# Substitutions in a minibinder against a FecR domain protein

The target is a FecR protein domain-containing protein from Alphaproteobacteria.

Target sequence: MRRIILIASGLAVLAQPAWAEIGRVKRIMGVATVERGSAKLKPAPGFQLQPGDTLVTGKDGQMSLSFIDDTRFSVGPNSRISVDQFDYNRTTQAGSFVTRVNRGSLAVVSGQIAKSKQDAMKVRTPTSLLGVRGTRFIVEVPK

Starting minibinder: MFDFLDDYLNDDVIEIRKEKYKELNSFQGAFEFVREIREDYPDVVVFVSFEDTDDGESLLHIFLVSETITQLDVKIVN

Co-folded model of the target and the binder:
Amino acid sequence: MRRIILIASGLAVLAQPAWAEIGRVKRIMGVATVERGSAKLKPAPGFQLQPGDTLVTGKDGQMSLSFIDDTRFSVGPNSRISVDQFDYNRTTQAGSFVTRVNRGSLAVVSGQIAKSKQDAMKVRTPTSLLGVRGTRFIVEVPK
Amino acid sequence: MFDFLDDYLNDDVIEIRKEKYKELNSFQGAFEFVREIREDYPDVVVFVSFEDTDDGESLLHIFLVSETITQLDVKIVN
């Protein structure tokens, strides 16, 4: 009496993590850190950004980043900048992009989100929330 | 261009010479302008936005925002 036991390979359920790449670090100069939740991560070129990440640069620090909607960031020294919201649909090119500049300096080349609809990209500072229009901009927040 | 919140009051005017305004048409020129503004306005947030026009020029929008609900306007002078 032979019983053939078929081991069902149906470990079936793919639990998808609730993360997505929204952009990548392109270049680092000096001291830079990415804060993700309670973690302090040391970025390098190719480092993958996630929603909610905070970009931190020291006195000699700079970071360049590109986002999946073709937005480009250049982060200056002494900066603390968060990506509070990034939603982008590659098919419709619709989205929402909220960045917070808590201190320091940021130069931006606008991508598809900012071009798709008025106020689709917003910049938050300690004193203001502004909708972005235009192809390029800078923000500088004093200490 | 930036849209300001409705709670801003009591604008000041900053005058910029026409030749200086042309120098602002780059990230480097814009950050040099911020350093000059910081000397007189140590606590304002500075925004500079570049809007390209159909004739290949950029229209610059300059906004200074303070914690005390003050918007500074920029005027171009000869």
């Amino acid at each position: 009496m032979r019983r053939i036991i078929l081991i069902a390979s149906g470990l079936a359920v793919l639990a998808q993590p609730a993360w997505a790449e929204i952009g990548r670090v392109k270049r680092i100069m000096g001291v830079a850190t990415v804060e993700r939740g309670s973690a302090k991560l040391k970025p390098a070129p190719g480092f993958q950004l996630q929603p909610g990440d905070t970009l931190v640069t020291g006195k000699d620090g700079q970071m360049s980043l590109s986002f999946i909607d073709d937005t480009r960031f250049s982060v200056g020294p002494n900066s603390r900048i968060s990506v509070d919201q990034f939603d982008y649909n590659r098919t419709t090119q619709a989205g929402s992009f909220v960045t917070r500049v808590n201190r320091g300096s940021l130069a931006v080349v606008s991508g598809q989100i900012a071009k798709s609809k008025q106020d689709a990209m917003k910049v938050r500072t300690p004193t203001s929330l502004l909708g972005v229009r235009g192809t390029r901009f800078i923000v500088e927040v004093p200490k | 261009m930036f849209d300001f919140l409705d709670d801003y009051l009591n604008d000041d005017v900053i005058e910029i010479r026409k030749e200086k305004y042309k120098e602002l048409n780059s990230f480097q020129g814009a950050f040099e302008f911020v350093r000059e503004i910081r000397e007189d306005y140590p606590d304002v947030v500075v925004f500079v936005s570049f809007e390209d026009t159909d004739d290949g020029e950029s229209l610059l929008h300059i906004f200074l925002v303070s914690e005390t609900i003050t918007q500074l306007d920029v005027k171009i002078v000869n």

Every structure and effect described here is predicted, and none comes from measurement.

## Step 1: Phe47Arg

How does Phe47Arg in the binder affect the thermodynamic favorability of binding?

Result: It is predicted to fall sharply, so the starting design remains the reference for comparison. Phe47, on the binder's second strand, lies against target Val123, Thr125, Leu130 and Val139. With arginine, no reliable complex emerges, probably because this largely nonpolar patch accommodates a charge poorly.

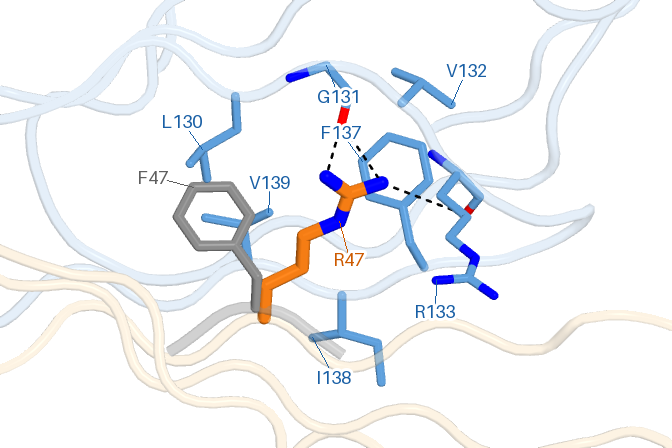
Phe47Arg near target Leu130, Phe137 and Val139, with the old side chain gray, the new one orange and target residues blue. These views use one predicted model apiece and draw its polar contacts as dashes; the text counts only contacts that most of the models share.

## Step 2: Phe50His/Glu51Asp/Asp52Glu

Statement: Phe50His/Glu51Asp/Asp52Glu would impair recognition of the target. True?

Result: True, predicted recognition suffers badly, and the reference stands. Further along the second strand, His50 keeps the backbone pairing with target Thr135 and Arg136 but loses phenylalanine's packing on Arg136. Asp51 settles against target Gly134, while Glu52 gives up aspartate's hydrogen bond to Thr135 and salt bridge with Arg136. Backbone pairing alone appears insufficient.

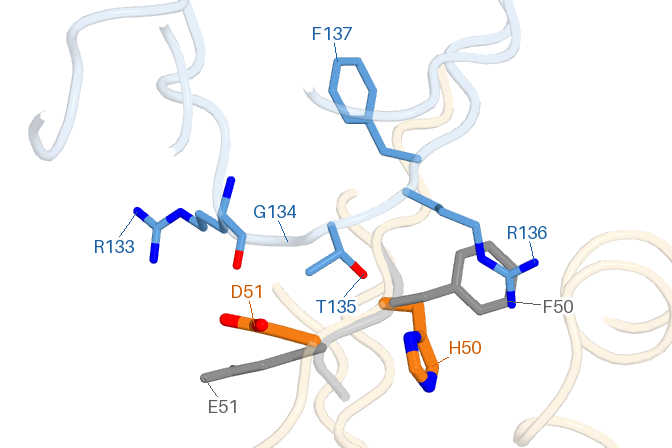
Phe50His and Glu51Asp beside target Gly134, Thr135 and Arg136.

## Step 3: Val34Tyr/Glu67Gln

Does the Val34Tyr/Glu67Gln variant hold the target more tightly?

Result: Seemingly not; its modeled grip loosens greatly, and it is discarded. Val34, on the binder's second helix, touches target Glu140, whereas loop residue Glu67 has no lasting contact. The variant cannot be placed with confidence. Crowding by tyrosine is plausible, though neither substitution is tested alone.

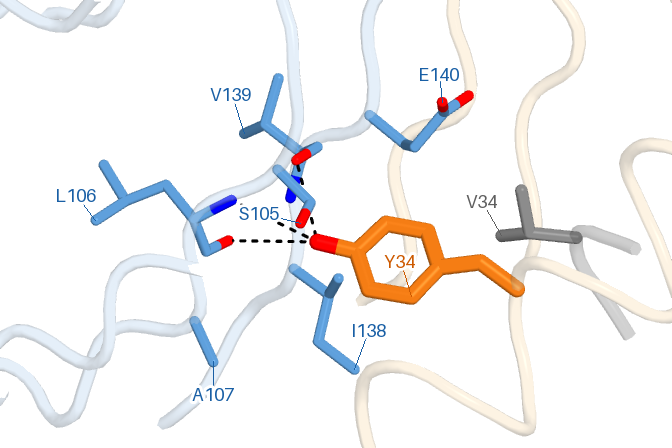
Val34Tyr near target Ala107, Ile138 and Glu140.

## Step 4: Tyr8Asp

Does Tyr8Asp compromise binding relative to the reference?

Result: No, it is a predicted improvement and becomes the reference. Neither side chain at this loop position steadily touches the target. Elsewhere, binder Phe31 gains packing on target Ser74 and Gly76, and binder Ser49 loses a hydrogen bond to target Arg133. The benefit is presumably indirect.

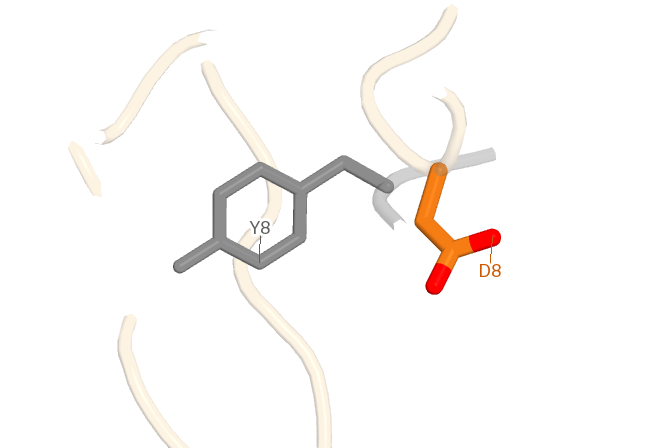
Tyr8Asp, with the old binder laid onto the new pose and no target residue close enough to draw.

## Step 5: Arg38Ile/Phe47Tyr/Glu51Asn

What does Arg38Ile/Phe47Tyr/Glu51Asn do to the favorability of binding?

Result: Computed favorability drops steeply, and the reference is kept. Isoleucine cannot reproduce the salt bridge and backbone hydrogen bond that helix residue Arg38 makes with target Glu140. Tyr47 brings a hydroxyl toward nonpolar target Leu130, Phe137 and Val139, while the replaced Glu51 only grazes the target. No dependable complex results, and the causes cannot be separated.

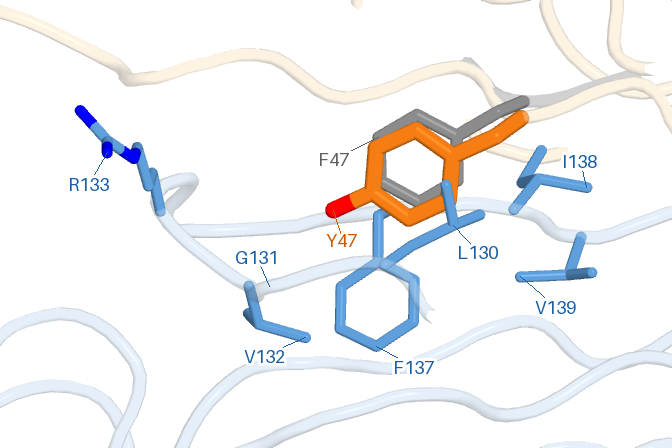
Phe47Tyr near target Leu130, Phe137 and Val139.

## Step 6: Phe2Met/Arg38Lys/Val65Asn

Statement: Phe2Met/Arg38Lys/Val65Asn would weaken recognition. True?

Result: True, a severe loss is predicted, so the reference holds. In the reference, Phe2 near the binder's N-terminus and Val65 on its third strand both touch target Leu130. Methionine removes a ring there and asparagine adds polarity. Lys38 keeps the charge but lacks arginine's branched hydrogen-bonding group. Any of these could explain why no convincing pose is found.

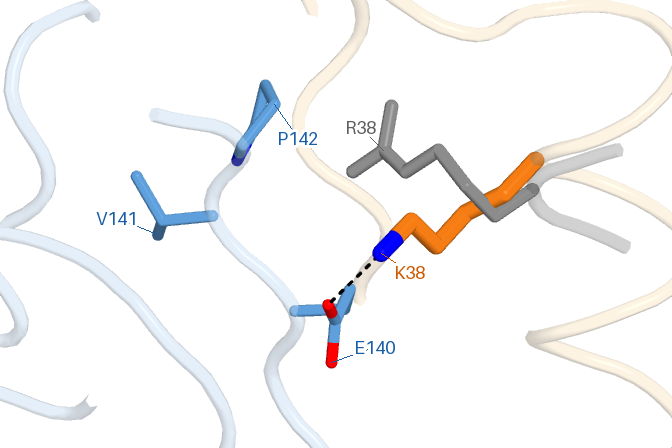
Arg38Lys beside target Glu140, Val141 and Pro142.

## Step 7: Phe47Asn/Ser49Lys

Does the Phe47Asn/Ser49Lys variant grip more firmly?

Result: Seemingly not; its predicted hold is far weaker, and it is dropped. Asn47 replaces the ring against target Leu130, Phe137 and Val139. On the same strand, Ser49 skims target Arg133 and Arg136, where a long, positive lysine might be crowded or repelled. The pose is too uncertain to tell.

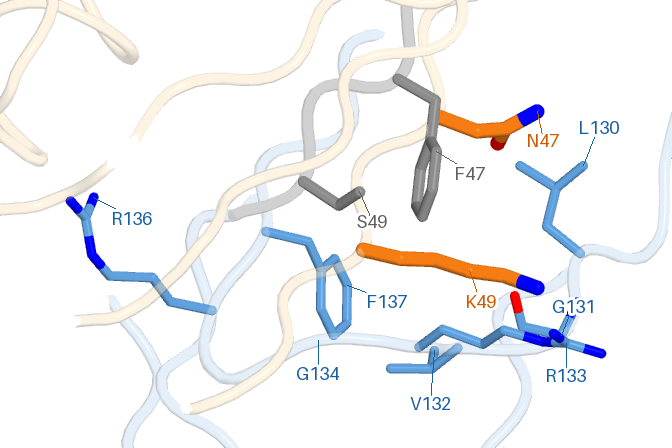
Phe47Asn/Ser49Lys laid onto the earlier design's pose, near target Leu130, Arg133, Arg136 and Phe137.

## Step 8: Leu5Phe/Val46Ile

Does Leu5Phe/Val46Ile compromise binding?

Result: No, modeled binding improves, and both substitutions enter the reference. Loop position 5 makes no persistent target contact before or after. Ile46, a β-branched strand former like valine, preserves the backbone pairing with target Glu140. The contacts do not explain the gain.

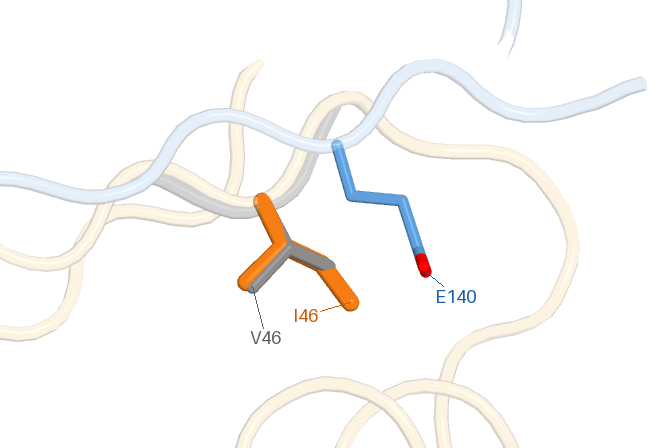
Val46Ile beside target Glu140.

## Step 9: Asp6Glu/Ser26Ala

How does binding favorability respond to Asp6Glu/Ser26Ala?

Result: It goes down in the prediction, leaving the reference in place. Both positions lie in binder loops and lack steady target contacts in either design. Altered loop preferences are possible, but the interface offers no explanation.

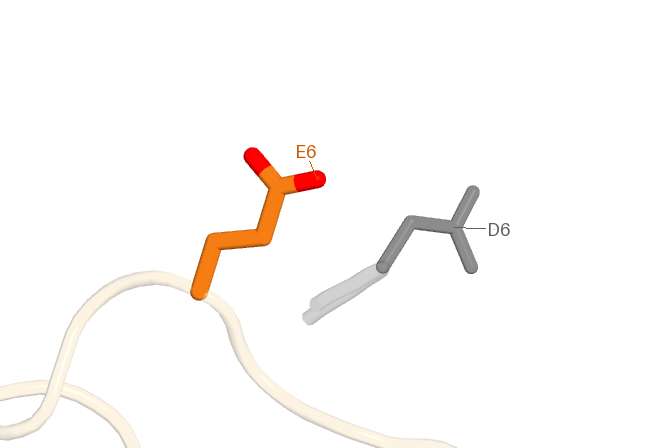
Asp6Glu, with the old binder laid onto the new pose and no target residue near enough to show.

## Step 10: Phe31Val/Val44Ala

Statement: Phe31Val/Val44Ala would impair recognition. True?

Result: True, computed recognition declines, and the pair is set aside. Phe31 reaches from the second helix across target Ser74, Gly76, Ser105, Leu106, Ala107 and Ile138. Valine loses all of this, and the binder shifts. Loop position 44 brushes target Glu140 and Pro142 either way, making the missing ring the likelier cause.

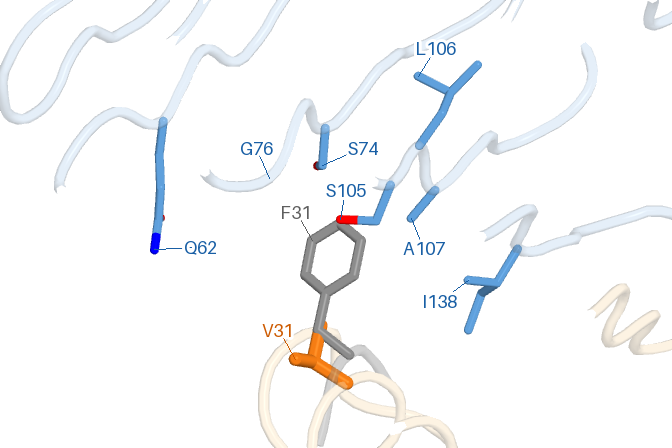
Phe31Val over target Ser74, Gly76, Ser105, Ala107 and Ile138.

## Step 11: Phe31Thr/Glu51Asp

Does the Phe31Thr/Glu51Asp variant hold on more tightly?

Result: Seemingly not; its predicted grip loosens, and the reference is unchanged. Thr31 also fails to reach the target, and the shorter Asp51 loses glutamate's contact with target Gly134. Together with step 10, this suggests that the target's patch of small residues needs a large side chain to cover it.

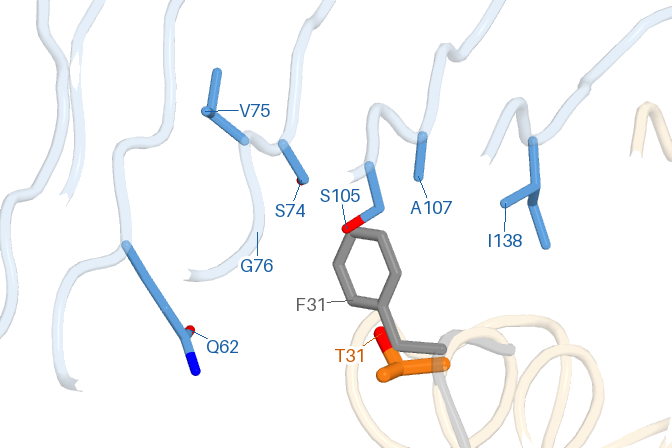
Phe31Thr over target Ser74, Gly76, Ser105 and Ala107.

## Step 12: Val44Tyr

Does Val44Tyr compromise binding relative to the reference?

Result: Yes, heavily in the model, so Val44 stays. Tyrosine still only brushes target Glu140 and Pro142. Binder Leu24 and Asn25 lose hydrogen bonds to target Arg136, which engages binder Asp52 and Ser58 instead, and binder Val48 leaves target Ile138. The bulky ring may disturb how the binder sits.

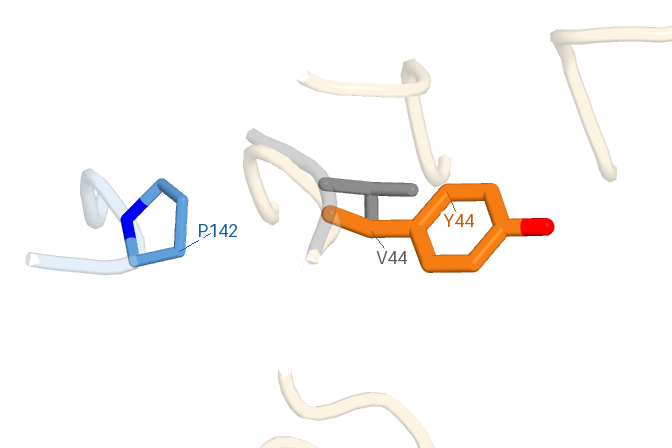
Val44Tyr near target Pro142.

## Step 13: Phe47Ser/Phe50Ile

How is the favorability of binding affected by Phe47Ser/Phe50Ile?

Result: It is predicted to stay about the same, and the reference is retained. Ser47 gives up most of the ring's packing. Ile50 keeps phenylalanine's contacts with target Thr135 and Arg136, and binder Asp52 regains its hydrogen bond and salt bridge there, perhaps compensating. A ring at 47 thus appears dispensable in this setting, which suggests that step 1 reflects arginine's own poor fit.

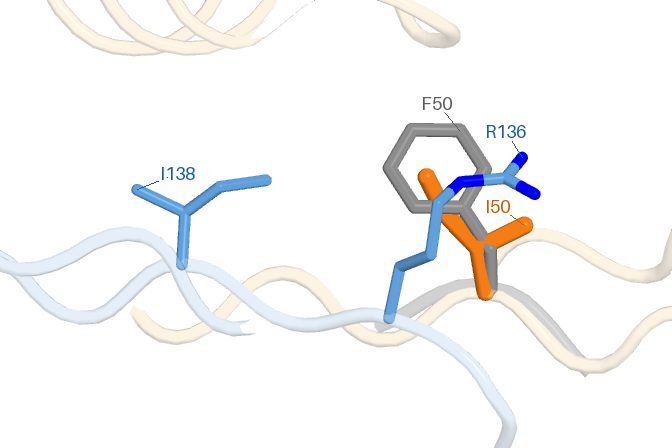
Phe50Ile beside target Arg136 and Ile138.

## Step 14: Asp43Asn

Statement: Asp43Asn would hinder recognition. True?

Result: Not true; predicted recognition stays roughly steady, and the reference keeps Asp43. Both side chains at this loop position make only glancing contact with target Pro142, so the charge seems to matter little.

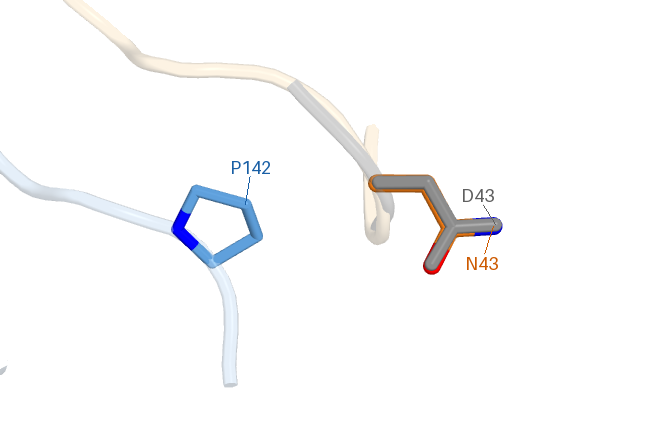
Asp43Asn near target Pro142.

## Step 15: Asp7Ala/Phe50Tyr/Glu51Gln

Does the Asp7Ala/Phe50Tyr/Glu51Gln variant grip the target more tightly?

Result: Seemingly yes, in the model, and it becomes the reference. Tyr50 loses the backbone bonds to target Thr135 but packs on Ile138 as well as Arg136. Gln51 rests on target Thr135 instead of Gly134. Loop position 7 stays out of contact, yet nearby binder Met1 gains target Lys122 and Leu129, and binder Phe2 gains Ser128. The broader packing may account for the advantage.

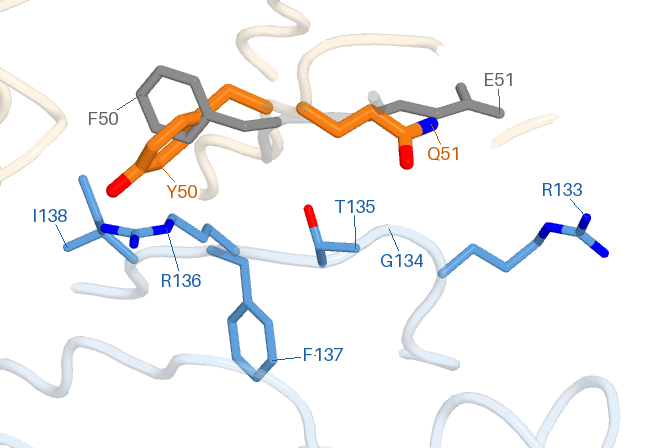
Phe50Tyr and Glu51Gln near target Thr135, Arg136 and Ile138.

## Step 16: Asp6Glu/Val74Pro/Asn78Gln

Does Asp6Glu/Val74Pro/Asn78Gln compromise binding?

Result: Yes, predicted binding is much poorer, and none is adopted. These positions have no steady target contacts, but the new packing by binder Met1 and Phe2 disappears. Proline lacks a backbone NH and could disrupt the binder's fifth strand. Asp6Glu is also suspect, having featured in step 9.

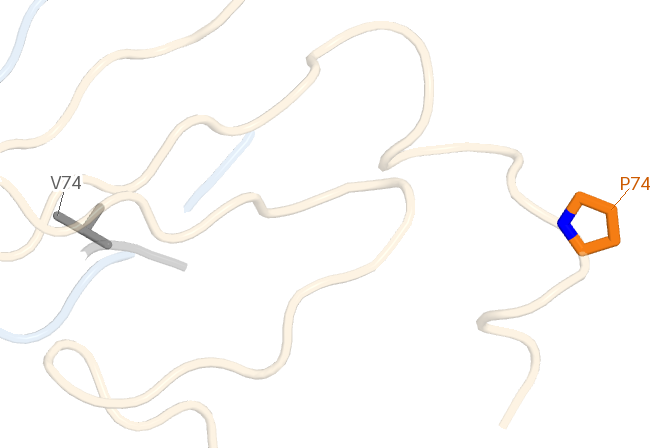
Val74Pro, with the old binder laid onto the new pose and no target residue within drawing range.

## Step 17: Phe2Asn/Asn25Asp/Val34Ile

What happens to binding favorability with Phe2Asn/Asn25Asp/Val34Ile?

Result: It is computed to fall a long way, so the reference remains. Asn2 loses phenylalanine's packing on target Ser128 and Leu130 and its backbone pairing with Leu129, and binder Met1 lets go too. Asp25, on the first helix, adds a salt bridge with target Arg136, while Ile34 keeps valine's contacts with target Ile138 and Glu140. The released N-terminus probably outweighs the new charge pair.

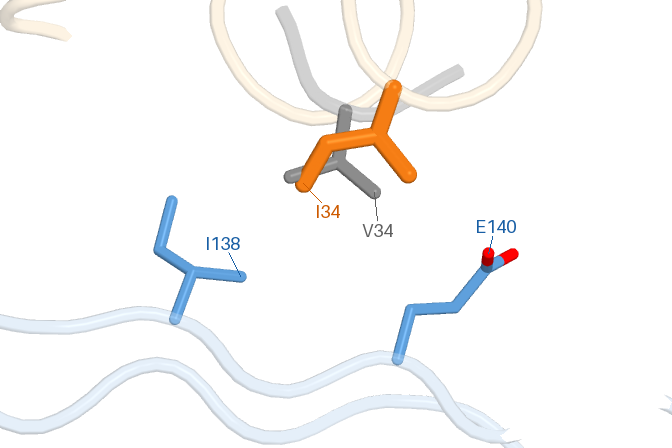
Val34Ile against target Ile138 and Glu140.

## Step 18: Tyr50Ile

Statement: Tyr50Ile would impair recognition. True?

Result: True, modeled recognition weakens, and Tyr50 is kept. Isoleucine restores backbone bonds to target Thr135 but no longer reaches Ile138. This isolated substitution suggests that tyrosine's wider packing is worth more here than the extra hydrogen bonds.

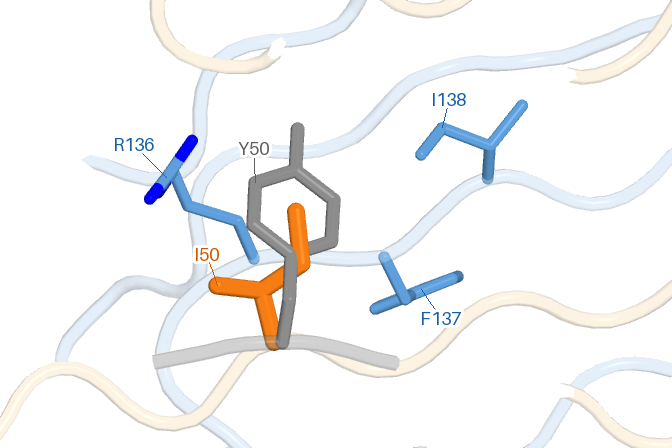
Tyr50Ile beside target Arg136, Phe137 and Ile138.

## Step 19: Leu24Ser

Does the Leu24Ser variant hold on more firmly?

Result: Seemingly not; its predicted grip slackens greatly, and the reference stands. Leu24, on the first helix, only skims target Arg136 and Ile138, and serine loses even that. Binder Arg38 also loses a hydrogen bond to target Val141. These changes seem small for the effect, so leucine may support the binder's own fold.

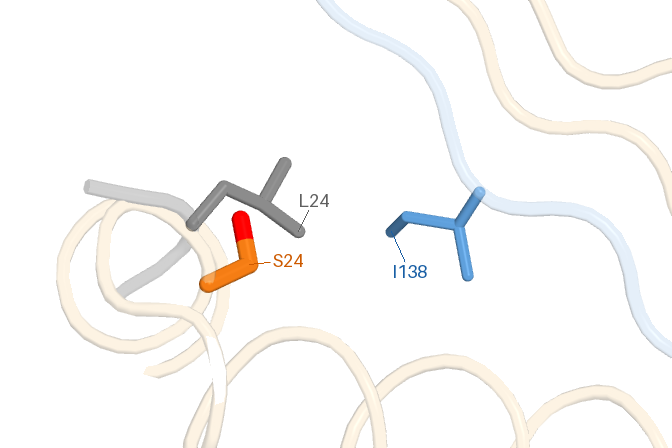
Leu24Ser near target Ile138.

## What the target wants

The best design is that of step 15, carrying Leu5Phe/Asp7Ala/Tyr8Asp/Val46Ile/Phe50Tyr/Glu51Gln. Its interface is modeled with confidence, and its predicted binding is far better than the start's.

Final sequence: MFDFFDADLNDDVIEIRKEKYKELNSFQGAFEFVREIREDYPDVVIFVSYQDTDDGESLLHIFLVSETITQLDVKIVN

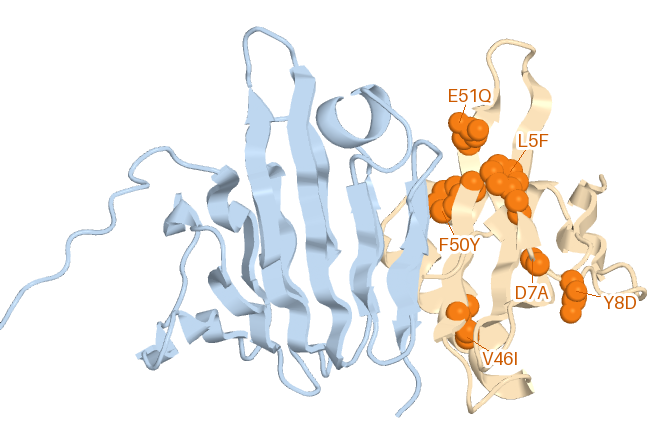
The whole final complex, with the target pale blue, the binder pale orange and side chains that differ from the start as orange spheres.

The predictions favor a binder strand whose backbone at positions 46, 48 and 50 pairs with target Glu140, Ile138 and Arg136. On that strand, tyrosine suits position 50, spanning target Arg136 and Ile138. Phenylalanine suits position 47, although serine is tolerated in one combination.

On the second helix, the models favor rings at 27 and 31 over the target face around Ser74 and Ala107, a compact nonpolar residue at 34, and Arg38 opposite target Glu140. Binder Met1 and Phe2 extend the interface to target Leu129 and Leu130. Much of this evidence comes from combined substitutions, so individual contributions remain uncertain.

The predictions argue against arginine at 47, tyrosine at 44 and serine at 24, and less directly against shrinking Phe31, making position 2 polar or putting proline in a strand. They also discourage giving up nonpolar packing for an extra hydrogen bond or salt bridge.